Biochemist: The target is methylmalonyl-CoA mutase from Streptomyces.

Target sequence: MSSRPPVAVVTTVTSDAHTWNLVYLQLLLEERGWQVINLGPCTPIGLVVESLAESDVDLLLVSTVNGHGLLEAPALLDAVLHVPERVRPPVVLGGKLHTHGEVGDDEVRRLRDMGFAEVFVGETAVDTFHAYLSGFSASSTANAA

Starting minibinder: SLEEILREMVRVFYIPIKQGEPRIKERLIKAMEQDPEVQEIMKRFAKPGESLEELLERMVKERVEAQL

Predicted starting complex, target first:
């Protein structure tokens, strides 16, 4: 069993000035016992990488509202993938990722192939995210040995 | 579009209502009220005198009832 609360970094892309989605994610995670590091809007990629090096991070969440997630999140992921594997958490992506409509199944599959652990979009996104967190805690417990 | 942003707001808001988490609901509403884009959404989609919380609750209710 892990003896410390799990730690999440909540962030967005550099072009996204929205904060209410990050506040939502932080509150949701804190209600489930997570410690949250909220990097705020317009997040520089370097700040994300720095946060992973400075803390023992269990999950990195990237959320956009401005529709730039599909465009900008891959560069953020690429930077994270260059962090030493020992401190590299799973990276998940959600919210409004495209300026014109919803992201389709092919695009989700492409994002997962890049290395995103999960992608949460569409009508079921929030329910799916809750399920991911429940399964994540069970998986984390199993991996603690 | 503003309609797509409203849809995202409704998706996020639905969970606090469904799970009975009033502290999350209150703080989320306060964060949304500070956003100028949300203020434009209120101008476009709210009924006269309708608060942001009331608009979102109405949109959640209408969405659920559409499944009957």
């Amino acid at each position: 069993m892990s003896s410390r609360p799990p730690v999440a970094v909540v962030t967005t892309v550099t072009s996204d000035a929205h904060t209410w989605n990050l506040v939502y994610l932080q509150l949701l995670l804190e209600e489930r016992g997570w410690q949250v590091i909220n990097l705020g809007p317009c997040t520089p990629i370097g700040l994300v990488v720095e946060s992973l090096a400075e803390s023992d991070v269990d999950l990195l969440l990237v959320s956009t509202v401005n529709g730039h997630g599909l465009l900008e999140a891959p560069a953020l992921l690429d930077a994270v993938l260059h962090v030493p594997e020992r401190v590299r958490p799973p990276v998940v992506l959600g919210g409004k990722l495209h300026t014109h409509g919803e992201v389709g199944d092919d695009e989700v599959r492409r994002l997962r192939d890049m290395g995103f652990a999960e992608v949460f979009v569409g009508e079921t996104a929030v329910d799916t995210f809750h399920a991911y967190l429940s399964g994540f805690s069970a998986s984390s417990t199993a991996n603690a040995a | 579009s503003l309609e797509e942003i409203l849809r995202e707001m409704v998706r996020v808001f639905y969970i606090p209502i469904k799970q009975g988490e009033p502290r999350i609901k209150e703080r989320l509403i306060k964060a949304m009220e500070q956003d100028p884009e949300v203020q434009e959404i209120m101008k476009r989609f709210a009924k006269p005198g309708e608060s942001l919380e009331e608009l979102l609750e109405r949109m959640v209710k209408e969405r659920v009832e559409a499944q009957l």

Structural biologist: All structures and binding effects here are computed, not measured.

Biochemist: The first trial makes the binder replacements E8D and I15D. Glu8 touches target Lys96, near the like-charged Glu102, and Ile15 touches target Val126. What is the predicted consequence for binding?

Structural biologist: Improvement, and a large one. This becomes the current lead. The binder shifts, with Asp8 meeting target His18 and hydrogen-bonding to the backbone of Thr19 and Trp20, while Asp15 has no steady partner. The short carboxylate may anchor that backbone, though neither replacement is tested alone.

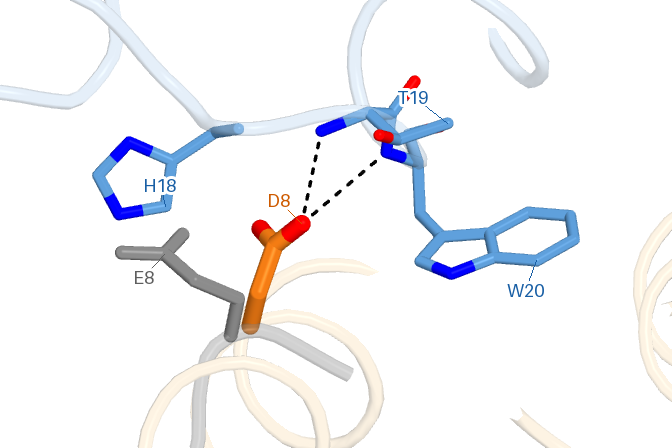
E8D with target His18, Thr19 and Trp20, the old binder laid onto the new pose; the old side chain is gray, the new orange and target residues blue. In every panel, a dashed line is a polar contact in that particular model; the description keeps to bonds found in a majority of the models.

Biochemist: Next come L28A and M32F. Both original residues touch target Trp20, and the leucine also meets Val23 and Leu27. Is this variant expected to bind less well than the current lead?

Structural biologist: Yes, it is predicted to bind much less well. No reliable bound arrangement emerges. Alanine may leave a hydrophobic gap, or phenylalanine may crowd the tryptophan.

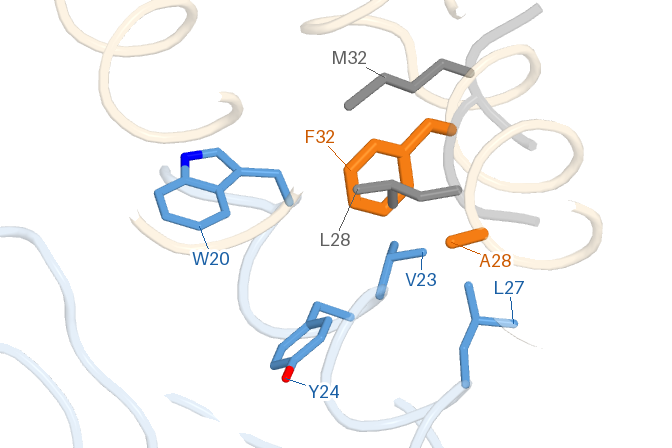
L28A and M32F with target Trp20, Val23, Tyr24 and Leu27.

Biochemist: Does L28F alone, at that same hydrophobic patch, enhance predicted binding?

Structural biologist: No, it sharply reduces predicted binding, and the binder cannot be placed with confidence. A rigid aromatic ring probably fits poorly in leucine's space.

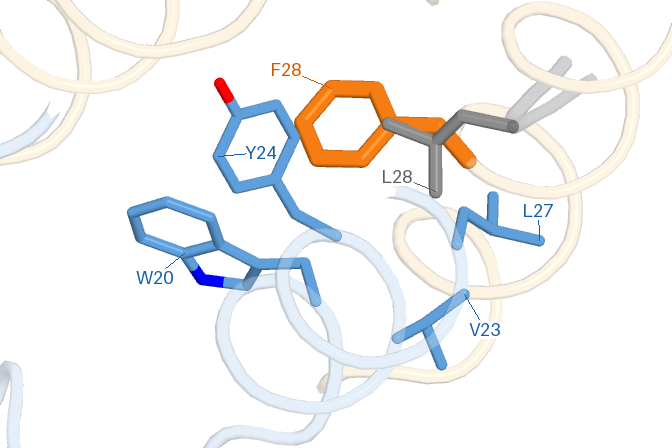
L28F with target Trp20, Val23, Tyr24 and Leu27.

Biochemist: Binder Arg11 hydrogen-bonds to target His18 and touches Val65, while binder Ile17 rests on target Glu123 and Val126. Should I expect R11M with I17E to boost binding?

Structural biologist: No, expect about the same, so the current lead stays. Met11 makes no lasting contact, while Glu17 hydrogen-bonds to the backbone of target Glu123. Gain and loss may cancel, or both positions may matter little.

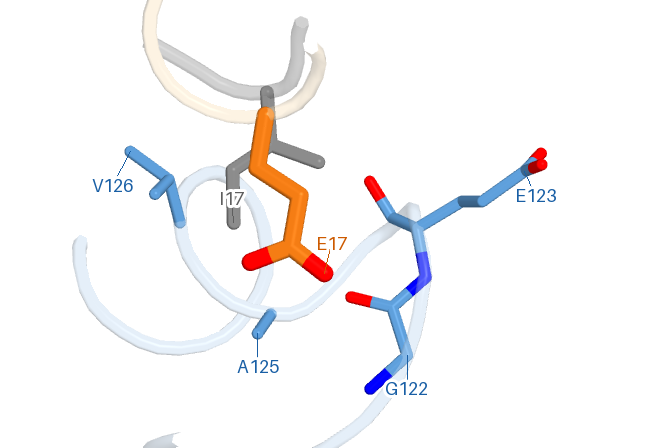
I17E with target Gly122, Glu123, Ala125 and Val126.

Biochemist: P16A replaces a proline in the binder's first helix that has no steady target contact. What is the predicted effect?

Structural biologist: Improvement, so it joins the current lead. Ala16 only grazes target Tyr24, but its neighbors rearrange. Binder Asp15 now meets that tyrosine, and binder Gln19 touches target Val126 and hydrogen-bonds to Asp127, while binder Ile17 and Lys18 lose contacts. Alanine restores a backbone hydrogen-bond donor, which may let the helix settle differently.

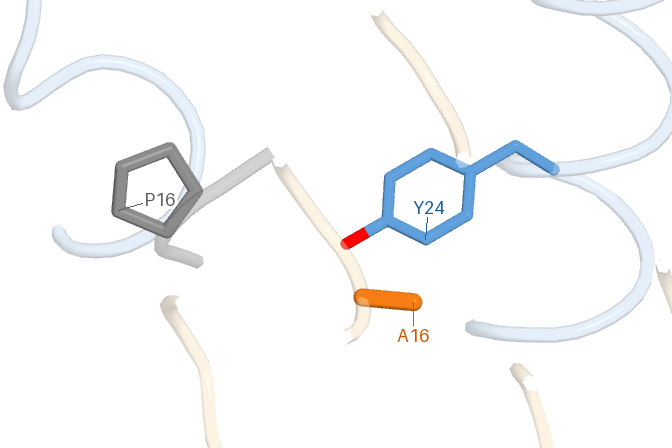
P16A with target Tyr24, the old binder laid onto the new pose.

Biochemist: Binder Ala31 lies against target Trp20. Would one anticipate a drop in predicted binding with A31L?

Structural biologist: No, comparable binding is expected, and alanine stays. Leu31 keeps that contact and also reaches target Leu27. There seems to be room here, but little reward for filling it.

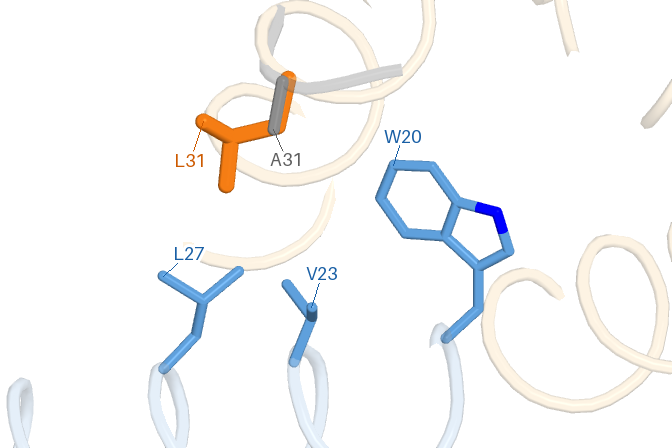
A31L with target Trp20, Val23 and Leu27.

Biochemist: Binder Glu4 brushes target His18, and binder Met32 rests on target Trp20. Does E4M with M32F enhance modelled binding?

Structural biologist: No, predicted binding is essentially unaltered, and neither is kept. Each new residue retains its partner, though binder Asp8 and Ala31 stop packing against the tryptophan. Phenylalanine appears tolerable, which points toward L28A in the earlier pair without proving it responsible.

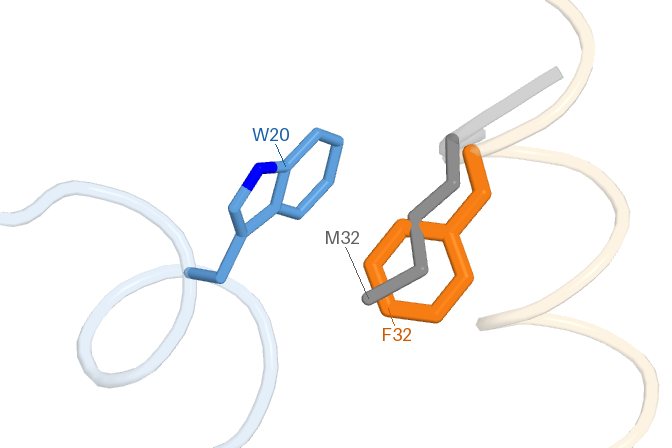
M32F with target Trp20.

Biochemist: Binder Gln19 touches target Val126 and hydrogen-bonds to Asp127, and binder Leu28 touches target Leu27. Should I expect a boost from Q19V with L28M?

Structural biologist: No, expect a steep decline. Val19 loses the hydrogen bond and only skims the target. Met28 spreads across target Val23, Tyr24 and Leu27, while binder Ile24 loses contact with that leucine. Either the missing bond or disturbed packing could be responsible.

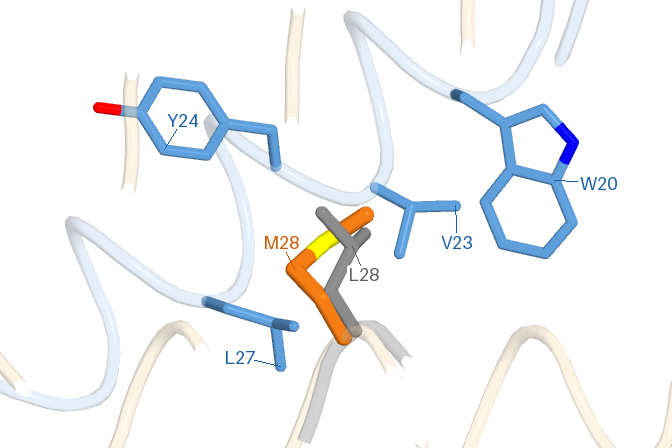
L28M with target Trp20, Val23, Tyr24 and Leu27.

Biochemist: Now take M9E with R27T. Met9 touches target Trp20, while Arg27 lies on target Leu27 and forms salt bridges with Glu30 and Glu31. Your prediction?

Structural biologist: Decline, a large one. No convincing complex emerges. Burying a charge against tryptophan is probably costly, and threonine cannot supply the salt bridges, but the trial does not separate these effects.

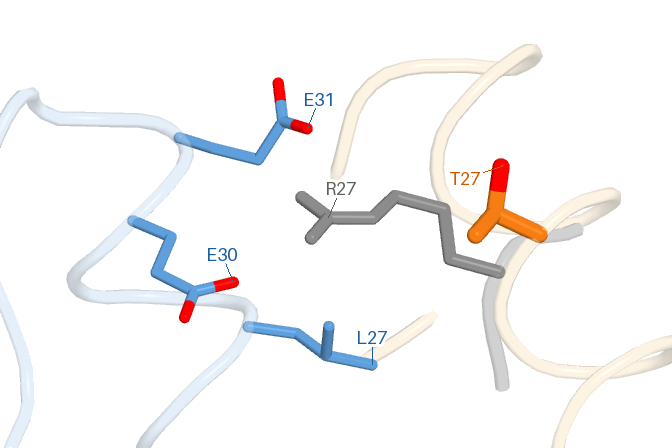
R27T with target Leu27, Glu30 and Glu31, the variant laid onto the earlier pose.

Biochemist: Binder Glu3 has no steady target partner. Is the E3L variant expected to bind less well?

Structural biologist: No, similar binding is predicted, and the current lead stands. Leucine finds no partner either, so the position probably contributes little to the interface.

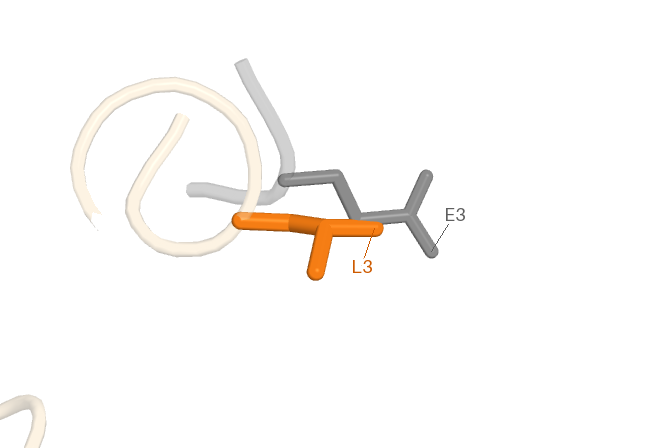
E3L, with no target residue close enough to draw.

Biochemist: The binder's terminal Leu68 also makes no lasting target contact. Does L68Q enhance computed binding?

Structural biologist: No, it reduces predicted binding. Gln68 stays off the interface too, yet binder Asp8 loses its hydrogen bond and packing with target Trp20 and meets Val65. The contacts do not explain how this distant effect arises.

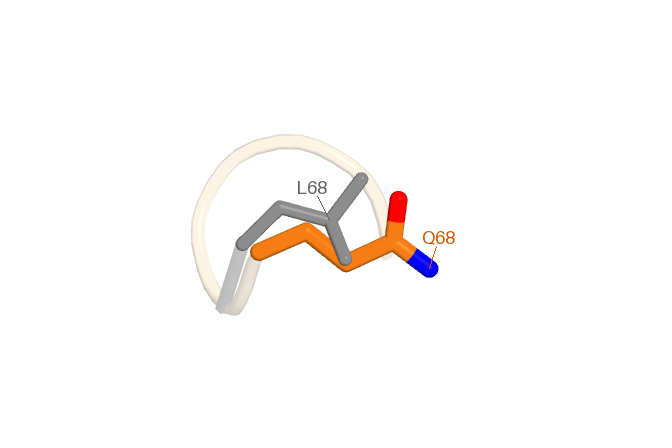
L68Q, the old binder laid onto the new pose, with no target residue close enough to draw.

Biochemist: Binder Ile24 nestles among target Tyr24, Leu27, Leu28 and Glu31. Should I expect I24L to boost binding?

Structural biologist: No, expect a large decline. Leucine keeps the hydrophobic partners but loses target Glu31, and binder Asp8 no longer packs against target Trp20. Isoleucine's branching may fit better, although these modest changes hardly explain so large a drop.

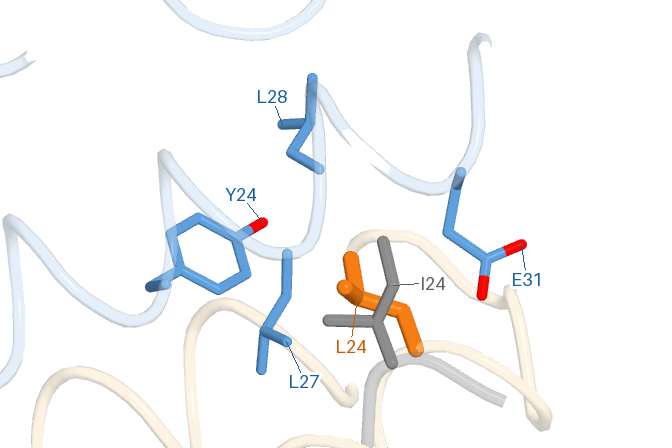
I24L with target Tyr24, Leu27, Leu28 and Glu31.

Biochemist: Binder Asp15 touches target Tyr24. Describe the predicted consequence of D15E.

Structural biologist: Improvement. Glu15 enters the current lead, keeping the tyrosine contact and adding target Val126. Its extra methylene probably provides reach while retaining the charge. The original isoleucine also touched that valine, but is never compared with glutamate directly.

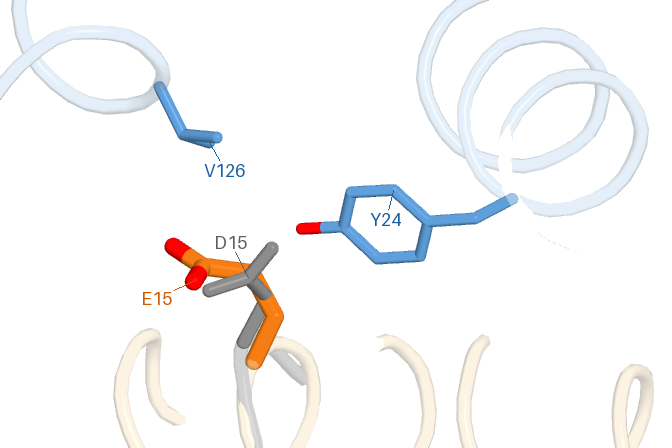
D15E with target Tyr24 and Val126.

Biochemist: Binder Asp8 sits against target His18 and Trp20, hydrogen-bonding to the latter's backbone. Would one anticipate a loss of predicted affinity with D8N?

Structural biologist: Yes, predicted binding is far weaker, with no dependable placement of the binder. Asparagine is nearly the same size but neutral, which suggests that this site favors a charged hydrogen-bond acceptor at aspartate's short reach.

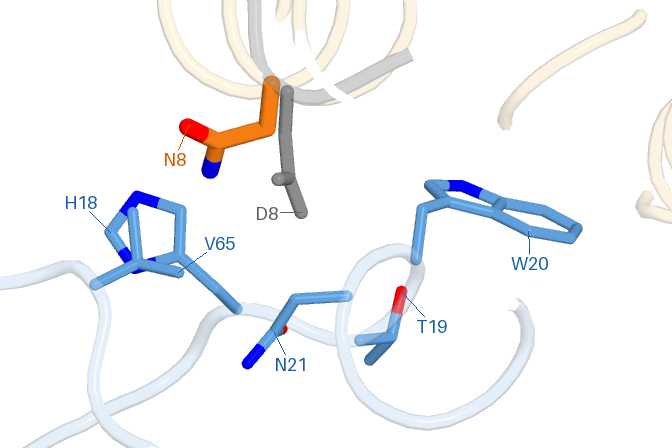
D8N with target His18, Thr19, Trp20, Asn21 and Val65, the variant laid onto the earlier pose.

Biochemist: Binder Gln19 still engages target Val126 and Asp127, and Asp35, in a binder loop, touches target Trp20. Does Q19I with D35L enhance predicted binding?

Structural biologist: No, modelled binding falls sharply, leaving no trustworthy contacts to read. Like valine, isoleucine cannot make glutamine's side-chain hydrogen bond. That is a plausible shared cause, but leucine could also upset the loop.

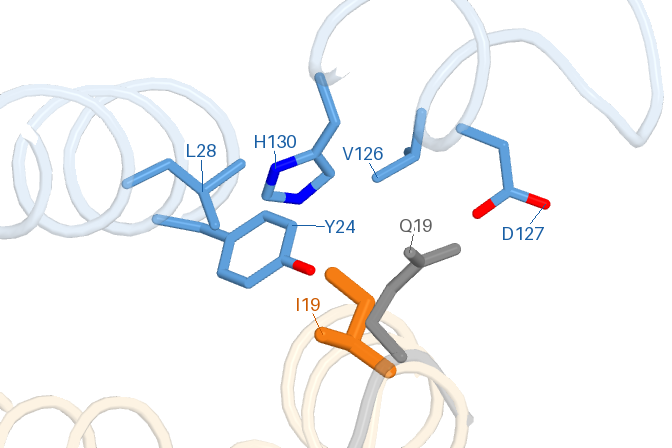
Q19I with target Tyr24, Leu28, Val126, Asp127 and His130.

Biochemist: Consider D8H with R23H. Asp8 holds target His18 and Trp20, and Arg23 forms a salt bridge with target Glu31. Should I expect a boost?

Structural biologist: No, expect a decline. The binder shifts, and His8 lies against target Trp20, Val65, Gly95 and Lys96 without the backbone bond. His23 trades the salt bridge for a hydrogen bond, and binder Glu21 loses its hydrogen bonds to target Tyr24 and His130. The new contacts apparently fail to repay these losses, though neither replacement can be blamed alone.

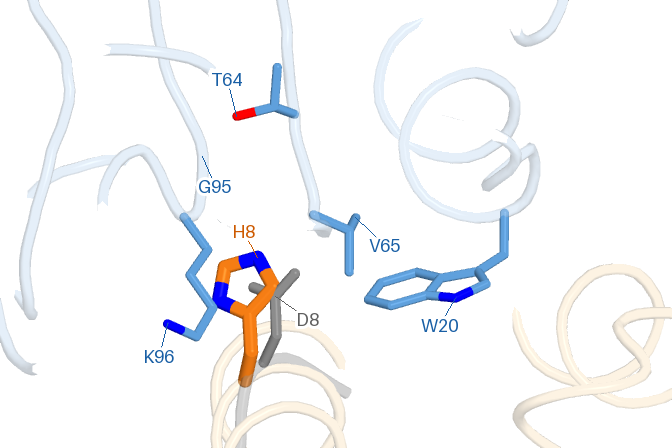
D8H with target Trp20, Thr64, Val65, Gly95 and Lys96, the old binder laid onto the new pose.

Biochemist: Which design is best overall?

Structural biologist: The one carrying E8D, I15E and P16A, predicted to bind far better than the start: SLEEILRDMVRVFYEAIKQGEPRIKERLIKAMEQDPEVQEIMKRFAKPGESLEELLERMVKERVEAQL

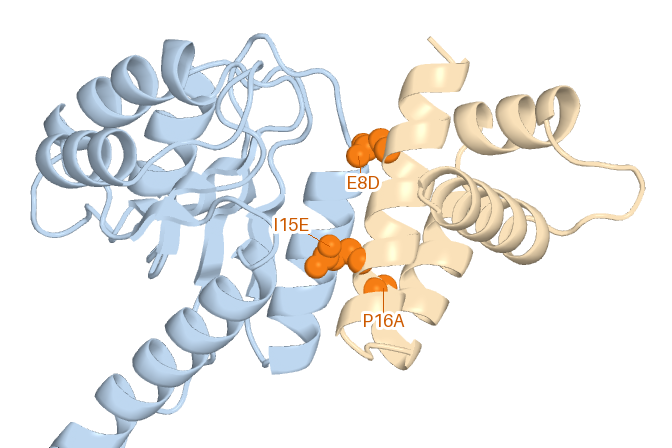
The final complex, with the target pale blue, the binder pale orange and side chains that differ from the start as orange spheres.

Biochemist: What does this target want from a binder?

Structural biologist: The predictions favor well-fitted hydrophobic side chains over target Trp20, Tyr24 and Leu27, supplied by binder Met9, Val12, Ile24, Leu28, Ala31 and Met32. Around them, the favored binder has aspartate at 8 for the target backbone, glutamate at 15 for reach, and alanine rather than proline at 16. It also retains Gln19 for target Asp127, and Arg23 and Arg27 for the target's acidic Glu30 and Glu31 patch, though that evidence comes from paired replacements.

The predictions argue against neutralizing binder Asp8, changing the branching of its Ile24, putting phenylalanine at 28 or assuming that its distant Leu68 is free to change. Extra bulk at 31 or 32 brings no apparent gain.